User: The target is a GNAT acetyltransferase domain-containing protein from Lachnospiraceae: MVIETDRLIIRDIELPDGEAFIHMALDGSLNDVGFGKDCSYWMDDWIIEAQNLAREDDPRKNYLAYVIEDKITGSPAGAVGCTFYEDLEKVGITYFIGADFRNNGYASEAIKLYRFYLAQRNQQF

The starting nanobody is: QVQLVESGGGLAKPGGSLRLSCVATGTDYLIIFMGWYRQAPGKDRELVAEISNKGETKYADSVKGRFTISRDDAKNAVYLQMSDLKSEDTAVYYCNIKVAILRGVIPPTIDYWGQGTRVTVSS

In silico complex, binder last:
Amino acid sequence: MVIETDRLIIRDIELPDGEAFIHMALDGSLNDVGFGKDCSYWMDDWIIEAQNLAREDDPRKNYLAYVIEDKITGSPAGAVGCTFYEDLEKVGITYFIGADFRNNGYASEAIKLYRFYLAQRNQQF
Amino acid sequence: QVQLVESGGGLAKPGGSLRLSCVATGTDYLIIFMGWYRQAPGKDRELVAEISNKGETKYADSVKGRFTISRDDAKNAVYLQMSDLKSEDTAVYYCNIKVAILRGVIPPTIDYWGQGTRVTVSS
């Protein structure tokens, strides 16, 4: 999947993206979202699972996760997707933005784009 | 449910050796760390050794060169080979694992602990 705005690309996660996510986690700014310093020990497994789930493209099967790429730097700026909450039987939008990319409106821009993508797929939240 | 079964503790003389074993059952989650902590009477629990799923190790300064940690991922087991034992190694040794649950965009991690195995080093 590849969708974009003027400033952002939302695309499938690949194994090389893991280095950027690990780097974002180094200063602790992603601890609140669960990407702590130990993320390097599960990052590749998480990306492989995300790739498999993205191939199925079913928001009710665990989660869907995509890179938010900054067009200016060509670097990952964060991730956006959805998580299936089994106890509620609901899909919710989830995201994070690396500290160096915050306060640019990237989260709102990425969520809006991804929400439109899901709506075109006739997905309910 | 996750269970940690420790074995291999006991009595040793100074200069002797013991091998601690711990087997984790009841999980198919990714075990990112396995390790050993110890607690002597009247003291806080301290890290002795840990080993990651990438083979990276960390040791307390007091045991470097004397203790060796290893893991067997096929058995979900962690081992602590203790050599050149000293009286200050006397403690209850606790197995610890940390797992990552790859569920959702934000995977949680959880620590599990064993019940402990006593090591006594005395002449």
């Amino acid at each position: 999947m590849v969708i974009e705005t003027d400033r952002l690309i939302i695309r499938d996660i690949e194994l090389p993206d893991g280095e950027a996510f690990i780097h974002m986690a180094l200063d602790g700014s992603l601890n609140d979202v669960g990407f702590g310093k130990d993320c390097s020990y599960w990052m590749d497994d998480w990306i492989i699972e995300a790739q498999n789930l993205a191939r199925e493209d079913d928001p009710r099967k665990n989660y869907l996760a995509y890179v938010i790429e900054d067009k200016i730097t060509g670097s990952p700026a964060g991730a956006v997707g959805c998580t299936f909450y089994e106890d509620l039987e609901k899909v919710g939008i989830t995201y994070f933005i690396g500290a160096d990319f915050r306060n640019n409106g990237y989260a709102s821009e990425a969520i809006k784009l991804y929400r439109f993508y899901l709506a075109q797929r006739n997905q309910q939240f | 449910q996750v269970q940690l079964v420790e074995s291999g503790g006991g009595l040793a003389k100074p200069g002797g050796s013991l091998r601690l074993s711990c087997v984790a059952t009841g999980t198919d989650y990714l075990i990112i760390f396995m390790g050993w902590y110890r607690q002597a009477p009247g003291k806080d629990r301290e890290l002795v050794a840990e080993i990651s799923n990438k083979g990276e190790t960390k040791y307390a300064d007091s045991v470097k060169g004397r203790f060796t940690i290893s893991r067997d991922d096929a058995k979900n087991a962690v081992y602590l080979q203790m050599s050149d034992l000293k009286s200050e190694d006397t403690a209850v040794y606790y197995c610890n694992i940390k797992v990552a649950i790859l569920r959702g965009v934000i995977p949680p991690t959880i620590d599990y602990w064993g019940q402990g195995t006593r090591v006594t080093v005395s002449s």

Where does it sit?

Advisor: CDR1 and CDR2 gather around a target helix bearing Tyr41, Trp42 and Asp45. CDR3 reaches past target Trp46 to strand residues Tyr63, Ala65 and Thr94, and to a loop at Val33. Numbering is sequential along each chain, with no antibody scheme. All structures and binding outcomes here are computed predictions, not measurements.

User: What does Ser52Gln/Val105Ser/Thr109Ile do to the nanobody?

Advisor: Ser52 rests on target Tyr41, Val105 on target Tyr63, Ala65 and Thr94, and Thr109 grazes target Trp42. The combination is expected to hurt greatly. No reliable pose emerges; a polar serine may suit Val105's largely nonpolar site poorly, but its effect is not isolated.

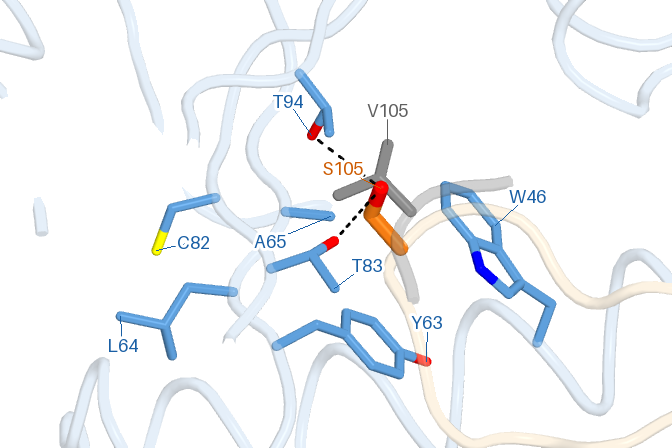
Val105Ser near target Tyr63, Ala65 and Thr94, with the old side chain gray, the new one orange and target residues blue. Each close-up shows one of several predicted models, with close polar atoms joined by dashes; only those that persist from model to model count as bonds in the text.

User: And Lys98Leu/Ala100Pro/Val105Ile?

Advisor: In CDR3, Lys98 brushes target Asp38, Ala100 meets target Trp42, and Val105 lies against the strands. This trial comes out far behind in the prediction. Its placement is uncertain. Proline might distort the loop, though any of the three could be responsible.

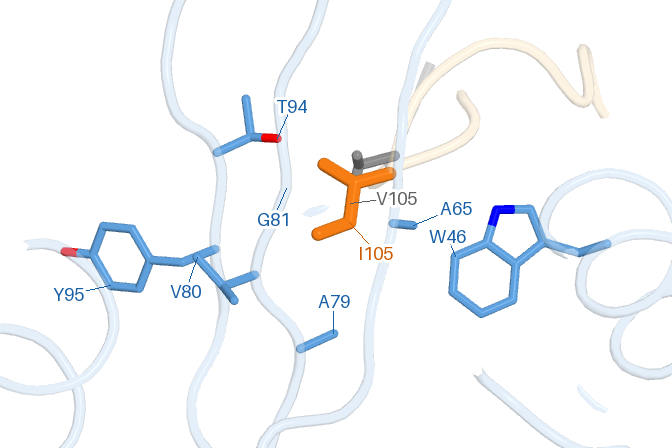
Val105Ile near target Ala65, Val80 and Thr94.

User: What about Lys98Asn alone?

Advisor: Lys98 has only that glancing contact with target Asp38. The substitution is predicted to impair binding severely, leaving no dependable pose. So light a contact does not explain this; perhaps lysine supports CDR3's shape or complements the nearby negative charge.

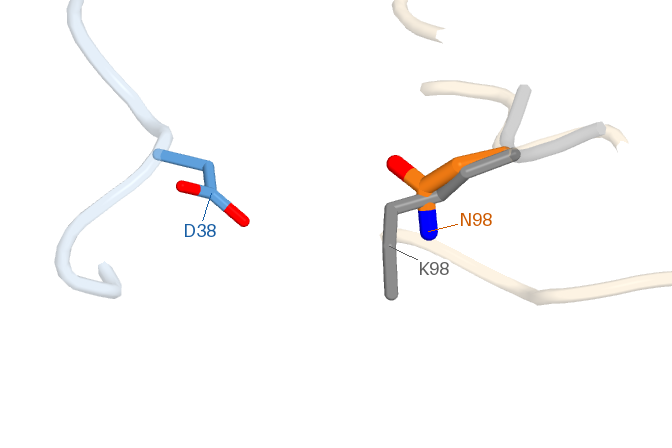
Lys98Asn beside target Asp38.

User: How does Leu102Phe fare?

Advisor: Leu102 in CDR3 lies against target Asp45 and Trp46, and its backbone hydrogen-bonds to target Asn62. The modelled interaction gets stronger, so this becomes the template, the design that further trials build on and are compared with. Phe102 loses that bond but keeps the packing and adds target Trp42, Glu49 and Tyr63. Its ring probably fills this aromatic patch better. Nearby, binder Arg103 takes over Val105's backbone bond to target Thr83.

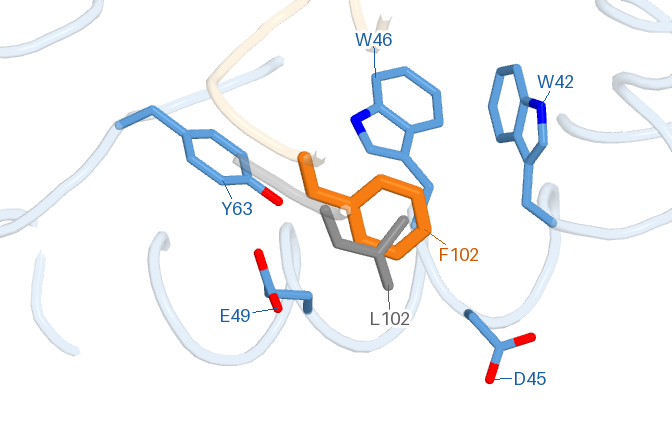
Leu102Phe among target Trp42, Trp46, Glu49 and Tyr63.

User: What happens with Asn53Ile/Phe102Gly/Gly104Thr?

Advisor: Asn53 in CDR2 hydrogen-bonds to the backbone of target Tyr41, Phe102 occupies the aromatic patch, and Gly104's backbone bonds to target Trp46. The set is predicted to be strongly deleterious. No convincing pose remains, and losing the ring is one plausible cause among several.

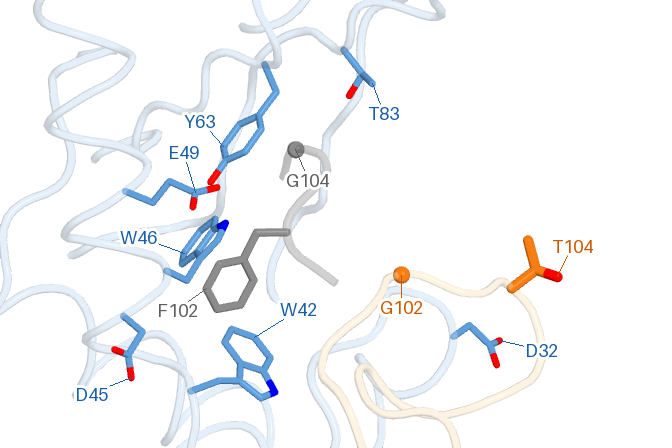
Phe102Gly/Gly104Thr laid onto the template's pose, near target Trp42, Trp46 and Tyr63.

User: And Thr109Ile by itself?

Advisor: Thr109 in CDR3 just reaches target Trp42. The substitution is expected to hurt. Isoleucine makes the same marginal contact, so the contacts offer no explanation.

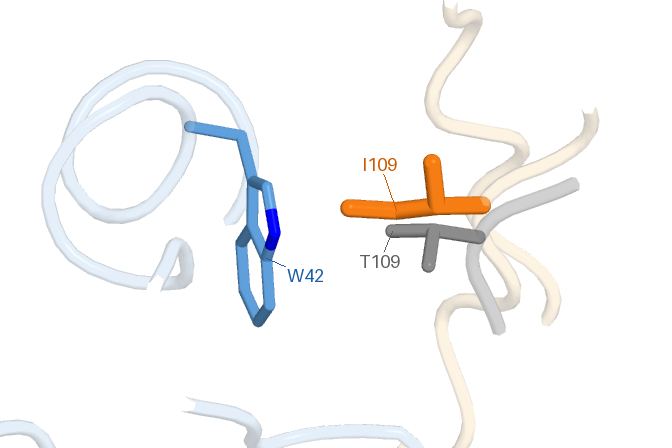
Thr109Ile beside target Trp42.

User: What about Ile32Leu/Ile106Ser/Pro107Phe?

Advisor: Ile32 in CDR1 touches target Tyr41 and Trp42. In CDR3, Ile106 meets target Val33, and Pro107 meets target Phe35, Trp42 and Trp46. The modelled interaction gets weaker. Those contacts persist, and Phe107 adds a backbone-to-backbone hydrogen bond with target Val33. However, binder Lys54 loses its bond to target Ser40, and Val105 leaves target Val80, which may outweigh the gain.

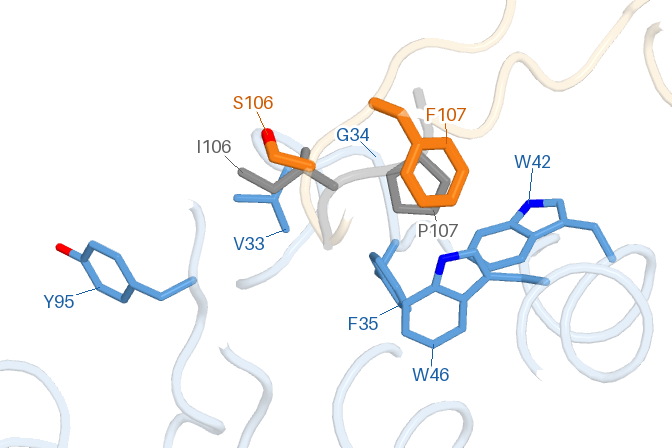
Ile106Ser/Pro107Phe near target Val33, Phe35 and Trp42.

User: What does Phe33Tyr do?

Advisor: Phe33 in CDR1 sits against target Asp38 and Tyr41. Tyrosine comes out far behind in the prediction. It keeps both contacts and even hydrogen-bonds to Asp38, so the cause is unclear. Stripping water from the hydroxyl and carboxylate may cost more than the bond returns.

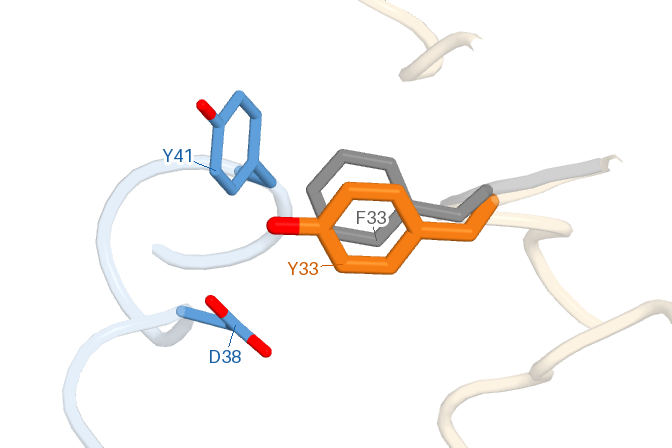
Phe33Tyr beside target Asp38 and Tyr41.

User: And Leu30Asn/Phe33Met/Arg103Pro?

Advisor: Leu30 in CDR1 contacts target Trp42 and Asp45, Phe33 contacts target Asp38 and Tyr41, and Arg103's backbone bonds to target Thr83. Together the substitutions are predicted to impair binding greatly. The nanobody cannot be placed reliably; poorer CDR1 packing or proline's constrained backbone could contribute.

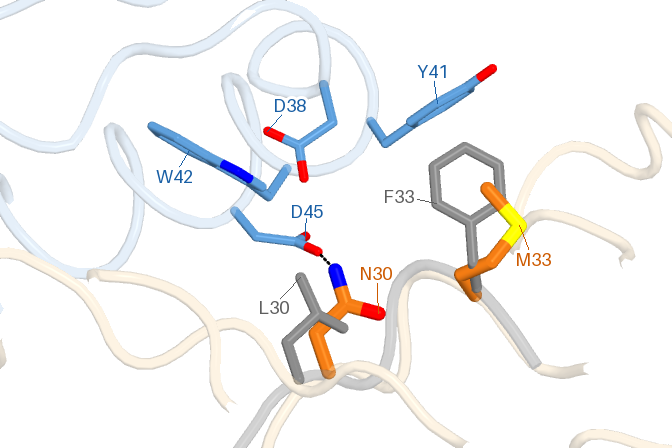
Leu30Asn/Phe33Met near target Asp38, Tyr41, Trp42 and Asp45.

User: How about Phe33Leu/Pro107Met/Thr109Ala?

Advisor: Phe33 leans on target Asp38 and Tyr41, Pro107 on target Phe35 and both tryptophans, and Thr109 skims target Trp42. This trial is predicted to be neutral, and the template stays. Leu33 keeps only Tyr41, and Ala109 has no steady contact. Met107 adds target Gly34 and a backbone bond with target Val33, while binder Lys98 gains a salt bridge to target Asp38. Gains and losses may cancel.

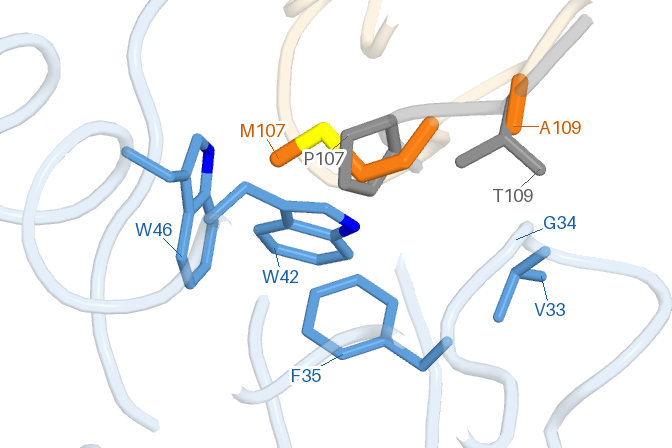
Pro107Met/Thr109Ala near target Val33, Gly34, Phe35 and Trp42.

User: What about Leu30Asp?

Advisor: Leu30 lies across target Trp42 and Asp45. The modelled interaction gets much weaker. Aspartate gives up that packing and puts a negative charge near Asp45, which probably repels it.

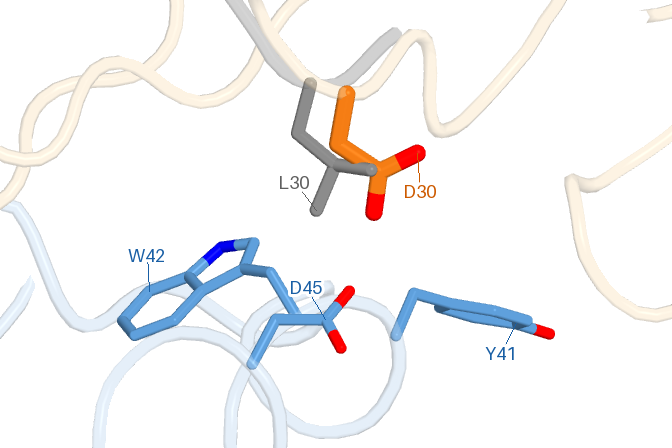
Leu30Asp beside target Trp42 and Asp45.

User: And Phe102Arg?

Advisor: Phe102 touches target Asp45 and Glu49 as well as the aromatic patch. Arginine is expected to hurt badly, and no trustworthy pose results. Despite the nearby acids, the site seems to prefer a nonpolar ring to a positive charge.

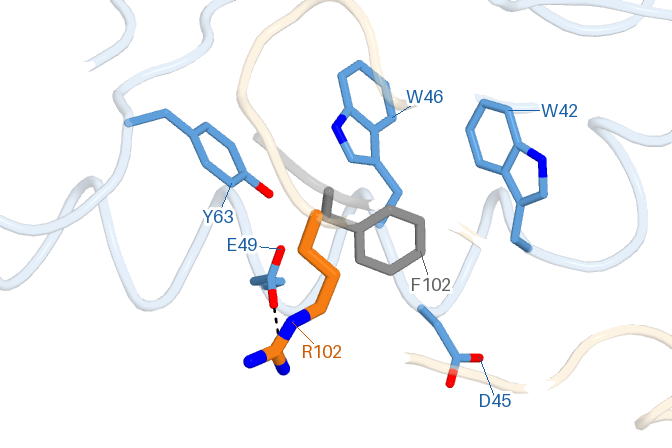
Phe102Arg among target Asp45, Trp46, Glu49 and Tyr63.

User: What does Ala100Ser do?

Advisor: Ala100 rests on target Trp42. Serine is predicted to be highly deleterious. The contact survives, but it may press a hydroxyl against the ring without a good hydrogen-bond partner.

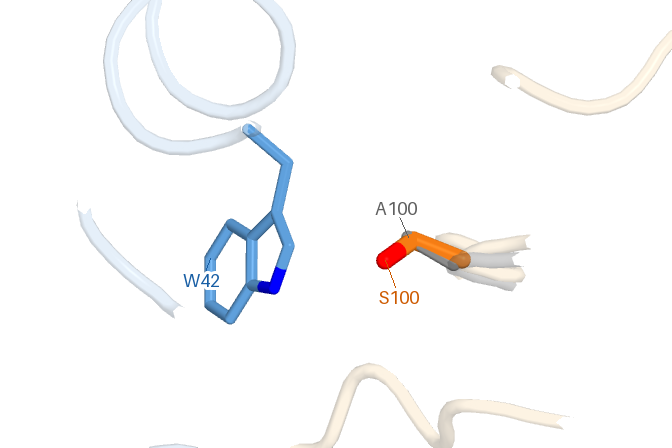
Ala100Ser beside target Trp42.

User: How does Pro107Val/Pro108Glu/Thr109Ile fare?

Advisor: Pro107 contacts target Phe35, Trp42 and Trp46, Pro108 has no consistent partner, and Thr109 grazes target Trp42. This trial is predicted to improve binding greatly and becomes the template. Val107 lets go of Trp46 but bonds backbone to backbone with target Val33. Ile109 now settles against Trp42, binder Ile106 gains target Thr94, and Glu108 makes no steady contact.

Replacing both prolines may let the loop seat Ile109, which was unfavorable alone. The Val33 bond also appears in trials that bring no gain, and no single substitution can take the credit.

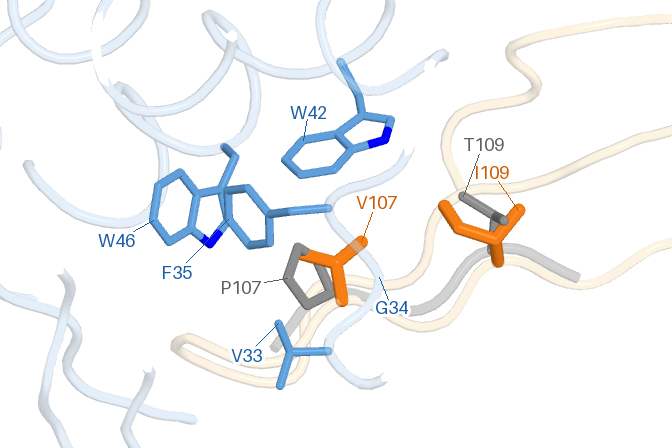
Pro107Val/Thr109Ile near target Val33, Phe35 and Trp42.

User: What about Leu30Val?

Advisor: Leu30 still meets target Trp42 and Asp45. Valine comes out level in the prediction and is not kept. It touches only Asp45, suggesting that this position's contact with Trp42 is dispensable here.

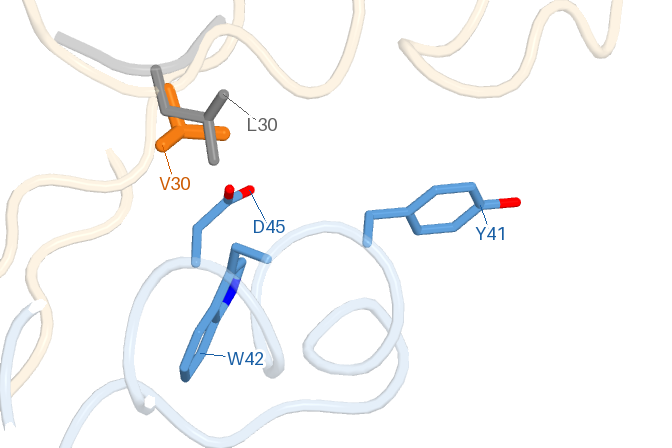
Leu30Val beside target Trp42 and Asp45.

User: And Val107Met?

Advisor: Val107 bonds to target Val33 and touches target Phe35 and Trp42. The modelled interaction is essentially unchanged, so valine stays. Methionine keeps these contacts and adds target Gly34 and Trp46, while binder Phe102 loses target Glu49. Extra reach apparently brings no net benefit.

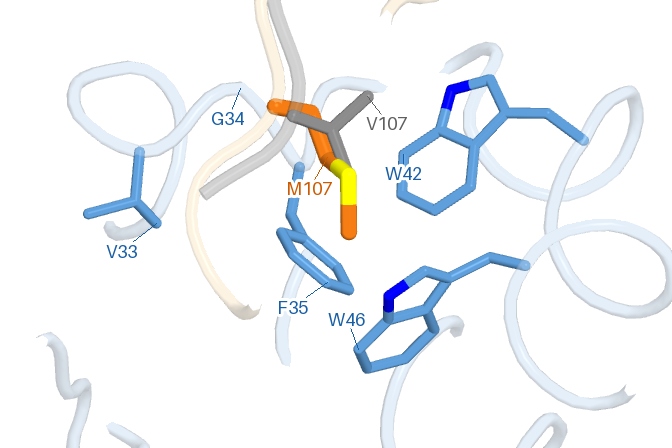
Val107Met near target Val33, Gly34, Phe35 and Trp46.

User: What happens with Ile32Leu/Gly104Glu/Val105Trp?

Advisor: Ile32 touches target Tyr41 and Trp42, Gly104 bonds to target Trp46, and Val105 nestles among target Ala65, Ala79, Val80, Thr94, Tyr95 and Phe96. The set is expected to hurt severely. Leu32 keeps its contacts, Glu104 meets target Thr83, and Trp105 reaches target Trp46 and Tyr63. Backbone bonds from binder positions 103, 104 and 107 disappear, suggesting that added bulk displaces the loop.

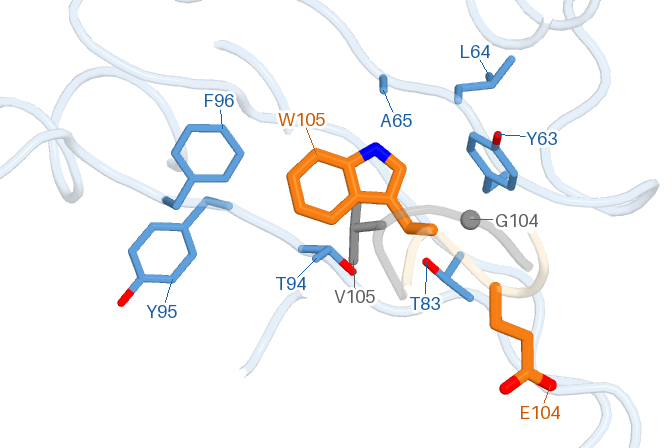
Gly104Glu/Val105Trp near target Tyr63, Thr83 and Thr94, with the template laid onto the new pose.

User: And Asn53His/Gly104Trp/Ile106Ser?

Advisor: Asn53 bonds to target Tyr41's backbone, Gly104 bonds to target Trp46, and Ile106 touches target Val33 and Thr94. This trial comes out far behind in the prediction, without a reliable pose. Tryptophan may not fit in glycine's place, though the other substitutions could also matter.

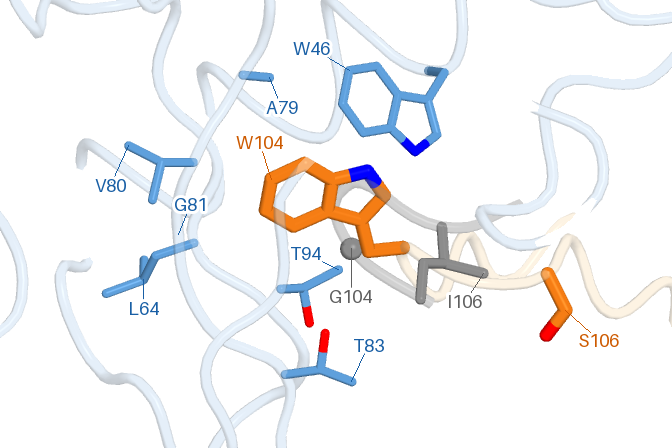
Gly104Trp/Ile106Ser near target Trp46, Thr83 and Thr94.

User: Which design is best overall?

Advisor: The template carrying Leu102Phe/Pro107Val/Pro108Glu/Thr109Ile has a confidently modelled interface and is predicted to bind far better than the start: QVQLVESGGGLAKPGGSLRLSCVATGTDYLIIFMGWYRQAPGKDRELVAEISNKGETKYADSVKGRFTISRDDAKNAVYLQMSDLKSEDTAVYYCNIKVAIFRGVIVEIIDYWGQGTRVTVSS

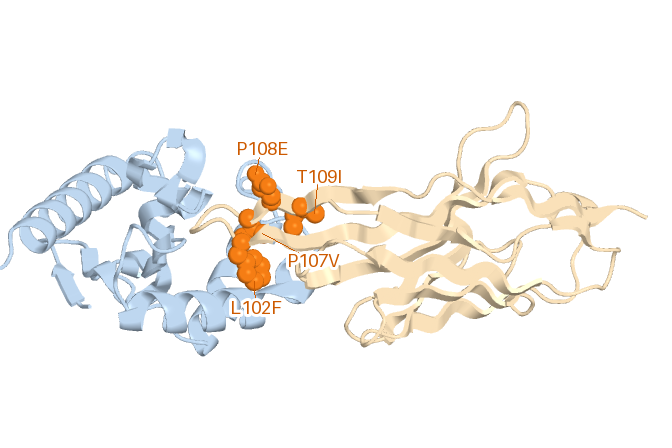
The final complex, with the target pale blue, the binder pale orange and side chains that differ from the start as orange spheres.

User: What does this target want from a binder?

Advisor: The predictions favor nonpolar packing around target Tyr41, Trp42 and Trp46: phenylalanine at binder positions 102 and 33, alanine at 100, and leucine or valine at 30. CDR2's Asn53, Lys54 and Glu56 supply hydrogen bonds at target Ser40 and Tyr41.

In CDR3 they favor keeping Lys98, with Gly104, Val105 and Ile106 fitted against the target, although those three change only in combinations. Val107, Glu108 and Ile109 are favored as a group, and methionine serves about equally at 107.

They disfavor a negative charge at 30, an added hydroxyl at 33 or 100, asparagine at 98, arginine at 102, and probably bulk at 104 and 105 that disturbs the loop's backbone hydrogen bonds.